Designing a minibinder against a Treponema dehydratase

The target was a putative 3-hydroxylacyl-(acyl carrier protein) dehydratase from Treponema, possibly one domain of the full protein.

Target sequence: MTDKVKIIPQFLDHDDLELMLPHRGKMFLLSRSTAHDTDNHTLTAETDITPDCIFYEADADGVPSWAGFEFLAQGISALTGITNTEKGRTPLPGFILSVMEFKADVDYFKNGTTVQMKVREDFRDEENHVYRYICELFTEVDAAEPKVTAKISVMETEDAEALFGNA

Its site combined a helical surface bearing Trp66, Phe69 and Glu70, a strand running from Gly94 through Phe102, and loops around Lys26 and Ile54.

Starting binder, 83 residues: MVKDLTTKKEVRDFAKELADEIKELIKSDDADSKVVVFYILAYRIYAYGEENGTFDNLEKIIEEIFERIIDAYKKGEDIIFPL

The binder laid its second helix across target Trp66 and Phe69, while its tail paired with the strand. All structures and effects on binding here came from computational prediction, and none was measured. Each variant was built on, and compared with, the best design so far, called the working design. Substitutions always refer to the binder.

1. Changing serine 33 to isoleucine, in the second helix, made the modelled interaction stronger. Serine had touched target Val99 and hydrogen-bonded to the backbone of Glu101 and Phe102. Isoleucine gave up those bonds and packed against Val99 and Glu101, suggesting that nonpolar bulk suited this spot better. Binder Tyr46 and Ala47 also gained contacts with target Ile54 and Met27, respectively, while binder Val37 lost target Val99. This became the working design.

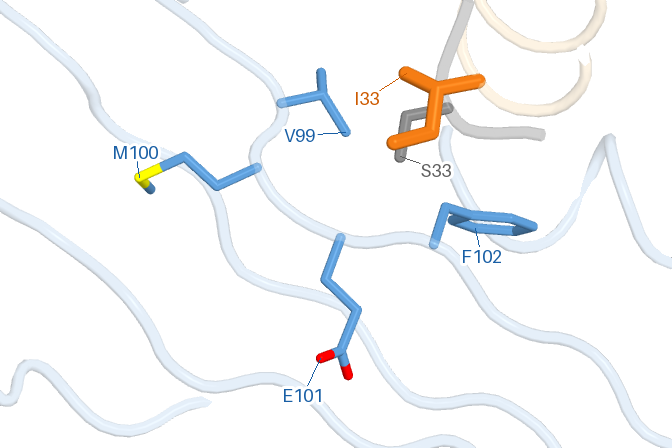
Serine 33 to isoleucine beside target Val99, Glu101 and Phe102, with the old side chain gray, the new one orange and target residues blue. Throughout, dashed lines are the polar contacts of just the one model drawn; the discussion ignores those that don't recur across predictions.

2. Lysine 8 to glutamine, isoleucine 40 to leucine and tyrosine 43 to methionine together had a strongly negative predicted effect. Lys8, in the first helix, had bonded to the backbone of target Ile54 and Tyr56. Ile40 and Tyr43 had covered target Trp66 and nearby aromatics, where shape probably mattered. The variant could not be placed reliably, and no single substitution could be blamed.

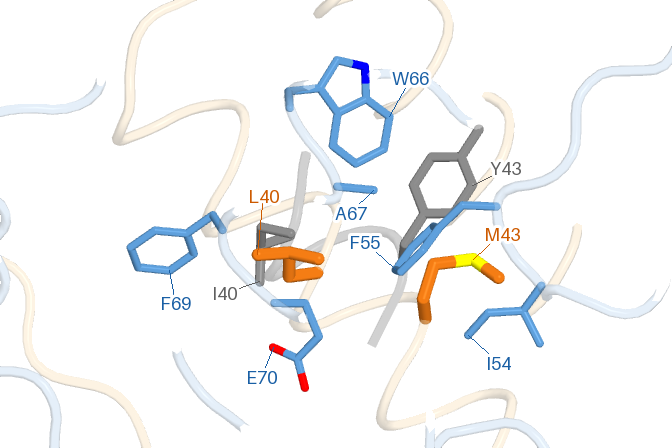
Isoleucine 40 to leucine and tyrosine 43 to methionine near target Phe55, Trp66 and Phe69.

3. With tyrosine 39 to serine, glutamate 50 to alanine and glutamate 51 to lysine, the modelled interaction became much weaker. No dependable binding arrangement emerged. The substitutions removed a ring that had rested on target Trp66, removed Glu50's salt bridge to target Lys26, and put a positive charge near target Arg24 and Lys26. Any of these might have contributed.

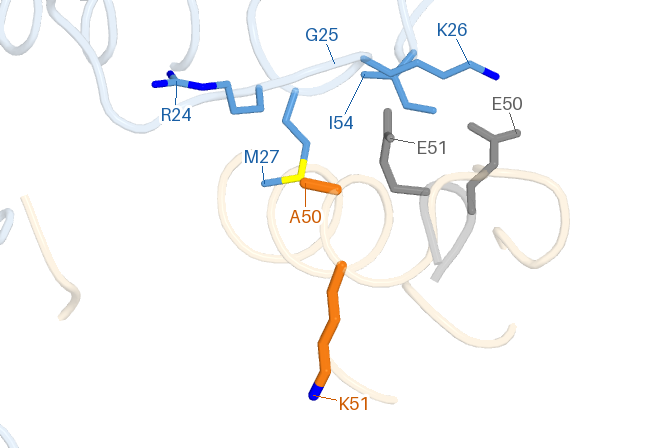
Glutamate 50 to alanine and glutamate 51 to lysine, overlaid on the earlier pose near target Arg24 and Lys26.

4. The next variant combined lysine 8 to arginine, arginine 68 to tyrosine and leucine 83 to tyrosine, and the predicted effect was sharply negative. Arg8 kept lysine's hydrogen bonds, and position 68, in the third helix, stayed clear of the target. At the tail's tip, Tyr83 kept leucine's contacts, including target Ala73, Ile96 and Val154, and added Phe95 and a backbone bond to Arg24. The contacts did not explain the loss.

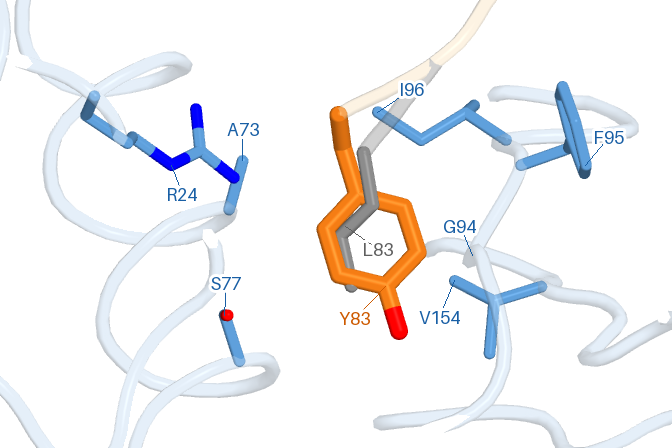
Leucine 83 to tyrosine among target Ala73, Phe95, Ile96 and Val154.

5. Glutamate 51 to aspartate left the modelled interaction essentially unchanged. Glutamate had only grazed the target loop from Arg24 to Lys26. The shorter acid packed against Gly25 and bonded to the Lys26 backbone, with no evident benefit, so the working design kept glutamate.

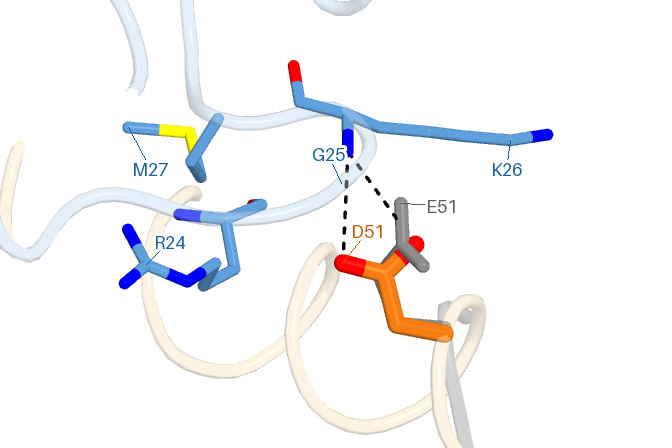
Glutamate 51 to aspartate beside target Arg24, Gly25 and Lys26.

6. For alanine 47 to lysine, the predicted effect was strongly negative. Alanine had sat against target Met27, and with lysine the complex had no trustworthy pose. A long, charged side chain probably did not fit this nonpolar contact, and nearby target Lys26 may have repelled it.

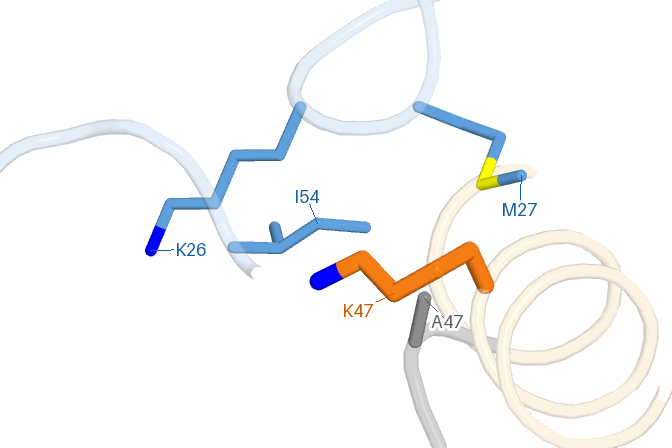
Alanine 47 to lysine near target Lys26, Met27 and Ile54.

7. Leucine 25 to lysine, aspartate 32 to tyrosine and glycine 49 to alanine had a positive predicted effect. None of the original residues had steadily touched the target, and of the replacements only Tyr32 did, packing against target Phe102. Binder Tyr43 also reached target Ile54. The aromatic contact was a plausible cause, but Ala49 might have steadied the second helix, and the substitutions were never separated. All three entered the working design.

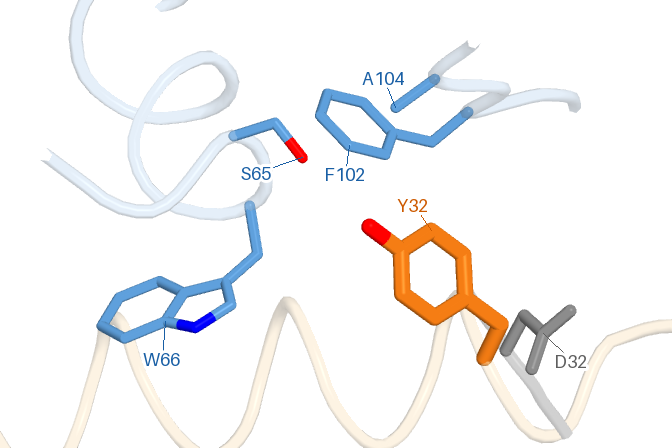
Aspartate 32 to tyrosine near target Trp66, Phe102 and Ala104.

8. Tyrosine 39 to leucine, glutamate 51 to aspartate and proline 82 to glutamate were about neutral in the prediction. Leu39 still covered target Trp66, suggesting that a ring was not essential. Position 51 traded a hydrogen bond to target His23 for a salt bridge to Lys26, while binder Glu50 lost its own bridge to that lysine. In the tail, Glu82 packed against target Phe95. The working design stood.

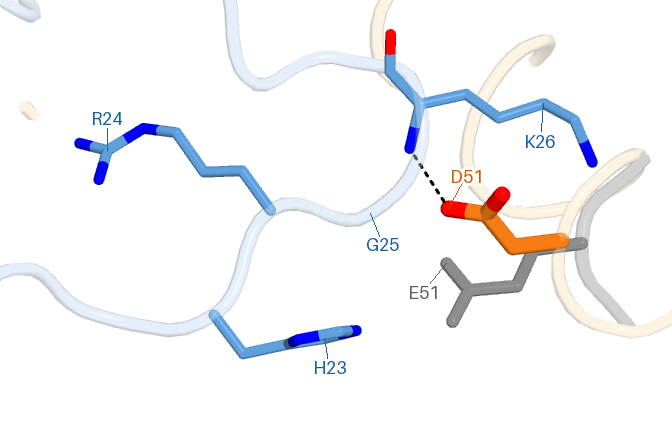
Glutamate 51 to aspartate beside target His23, Gly25 and Lys26.

9. After glutamate 50 to arginine, aspartate 78 to glycine and leucine 83 to asparagine, the modelled interaction was far weaker. The binder's position became uncertain. Glu50 had paired with target Lys26, Asp78 had bonded to target Ser98, and Leu83 had nestled among target Ala73, Ile76, Ile96 and Val154. Charge reversal, a looser tail and a polar group in a largely nonpolar pocket were all possible causes.

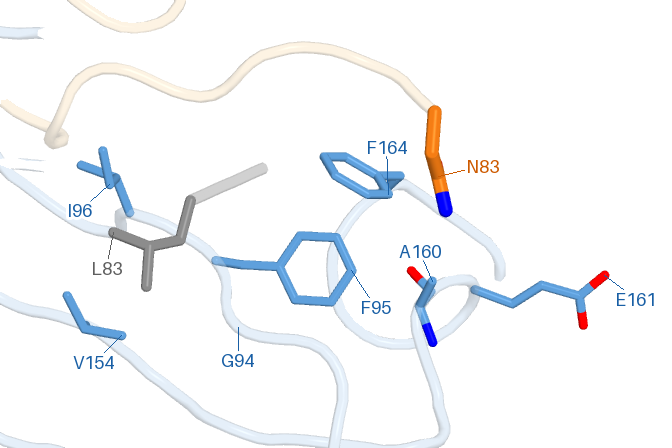
Leucine 83 to asparagine, overlaid on the earlier pose near target Gly94, Ile96 and Val154.

10. Isoleucine 22 to valine, in the first helix, made the modelled interaction weaker. Neither residue had a steady target contact, and binder Pro82 even gained packing on target Phe95. The interface offered no explanation, though the smaller side chain might have loosened the binder's own core.

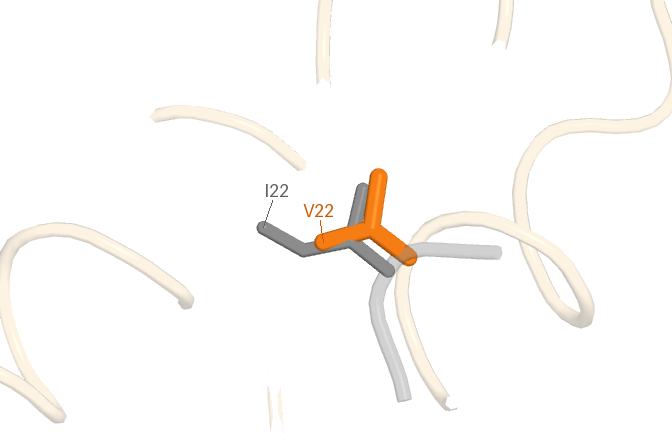
Isoleucine 22 to valine, with no target residue close enough to be drawn.

11. The prediction barely moved for arginine 12 to glutamine, phenylalanine 81 to methionine and proline 82 to glutamate. In the first helix, position 12 exchanged packing on target Glu57 for a bond to the Tyr56 backbone. Met81 preserved phenylalanine's packing on target Phe69 and Ile96 and its backbone pairing with Ile96, so another large nonpolar residue apparently sufficed. Glu82 again met target Phe95, while binder Asp78 lost its bond to target Ser98. Nothing was carried forward.

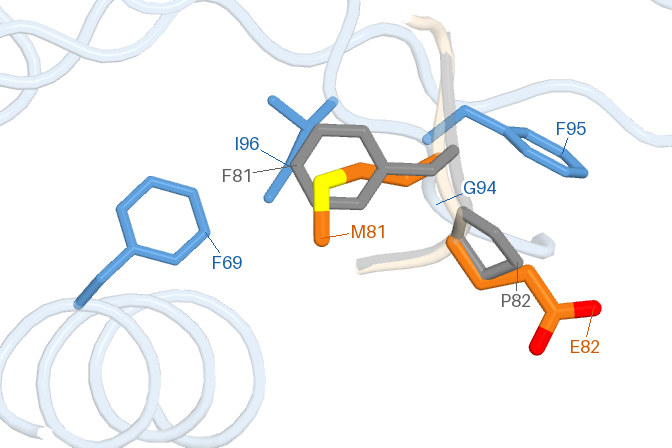
Phenylalanine 81 to methionine and proline 82 to glutamate beside target Phe69, Phe95 and Ile96.

12. On its own, arginine 12 to glutamine had no appreciable predicted effect. Arginine had rested against target Glu57, whereas glutamine only brushed Tyr56 and Glu57. The positive charge seemed dispensable, although the working design retained it.

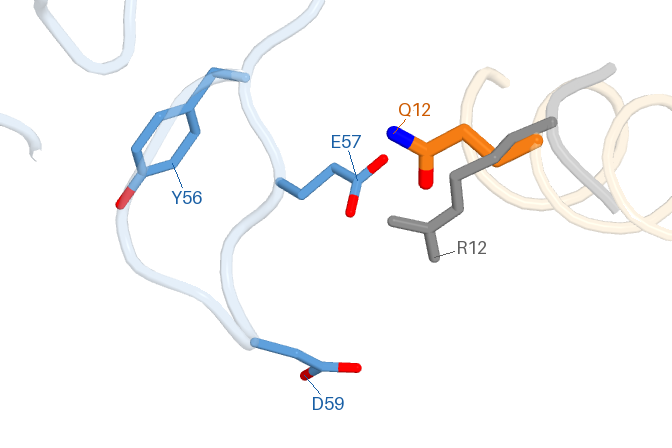
Arginine 12 to glutamine near target Tyr56, Glu57 and Asp59.

13. Glutamate 51 to aspartate, isoleucine 79 to valine and phenylalanine 81 to methionine left the modelled interaction about level. Asp51 lost glutamate's bond to target His23, Val79 skimmed target Ile96 and Leu97 as isoleucine had, and Met81 again kept phenylalanine's contacts. Binder Asp78 released target Ser98, suggesting that this bond was not critical. The variant was not adopted.

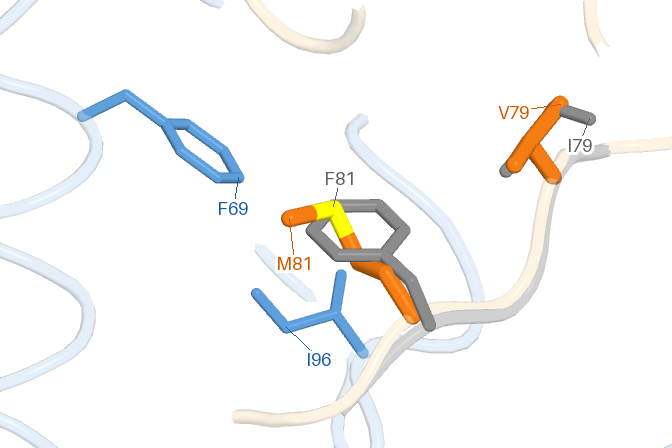
Phenylalanine 81 to methionine and isoleucine 79 to valine near target Phe69 and Ile96.

14. Proline 82 to glutamate alone made little difference to the modelled interaction. Proline had lain lightly along target Gly94 to Ile96, and glutamate packed against Phe95. That closer contact apparently added little, and proline stayed.

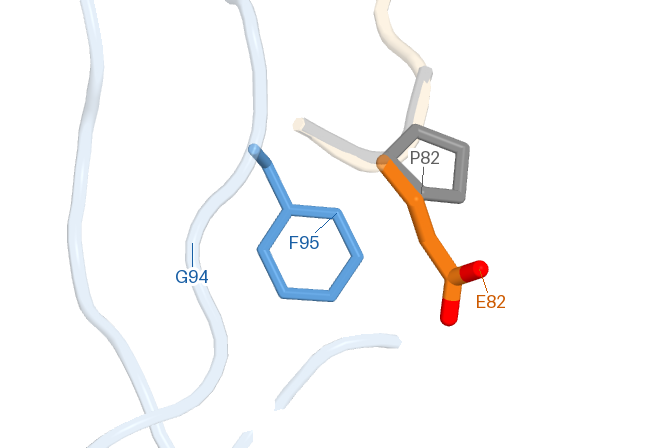
Proline 82 to glutamate beside target Gly94 and Phe95.

15. With tyrosine 39 to asparagine, isoleucine 40 to valine and phenylalanine 81 to aspartate, the predicted effect was heavily negative. Asn39 still touched target Trp66, but the smaller Val40 lost Phe55 and Trp66. Asp81 kept the backbone pairing with target Ile96 but no longer packed against Ile96 or Phe69. Binder Leu83 also lost target Val154, and binder Asp78 its bond to target Ser98. Reduced nonpolar coverage was the likely cause, though no substitution was isolated.

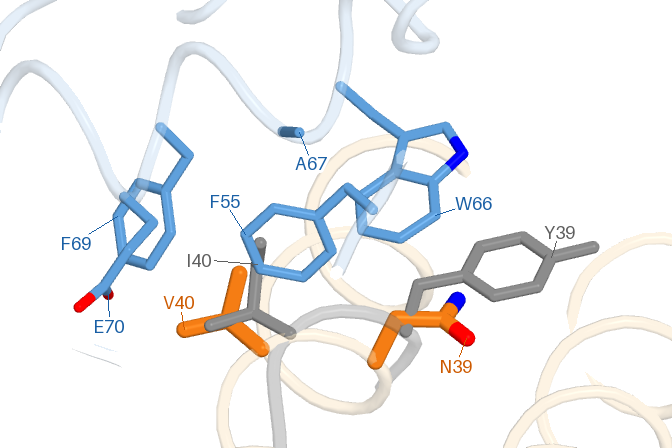
Isoleucine 40 to valine and tyrosine 39 to asparagine near target Phe55, Trp66 and Phe69.

The best design overall was variant 7, carrying Lys25, Tyr32, Ile33 and Ala49. Its interface was confidently predicted, and its modelled interaction was stronger than the starting binder's.

Final binder: MVKDLTTKKEVRDFAKELADEIKEKIKSDDAYIKVVVFYILAYRIYAYAEENGTFDNLEKIIEEIFERIIDAYKKGEDIIFPL

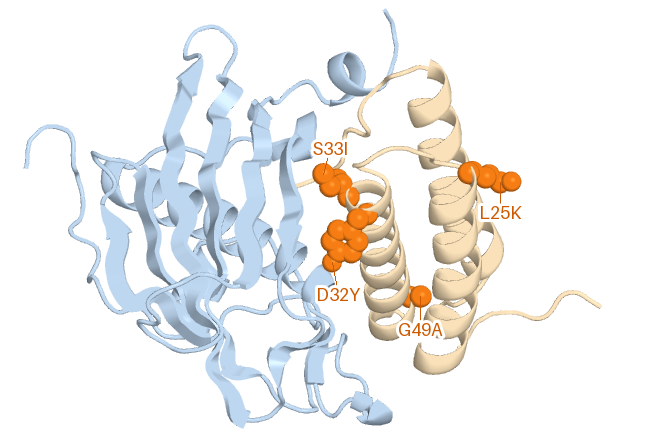
The final complex, with the target pale blue, the binder pale orange and side chains that differ from the start as orange spheres.

What did this target want? The predictions favored a nonpolar helical face, with binder Val36, Tyr39, Ile40 and Tyr43 over the aromatic patch around target Trp66, Ile33 against target Val99, and possibly a ring at position 32 against target Phe102. They favored a small residue at 47, and the best design kept Lys8 bonded to the target backbone and an acid at 50 facing target Lys26. In the tail, they favored backbone pairing with the target strand, phenylalanine or methionine at 81, and leucine at 83. Positions 12, 51, 79 and 82 had some latitude.

The predictions argued against lysine at 47 and valine at 22. On less certain evidence from combined substitutions, they also disfavored small polar residues at 39, 81 and 83, reshaping 40 or 43, tyrosine at 83, and positive charge at 50 or 51.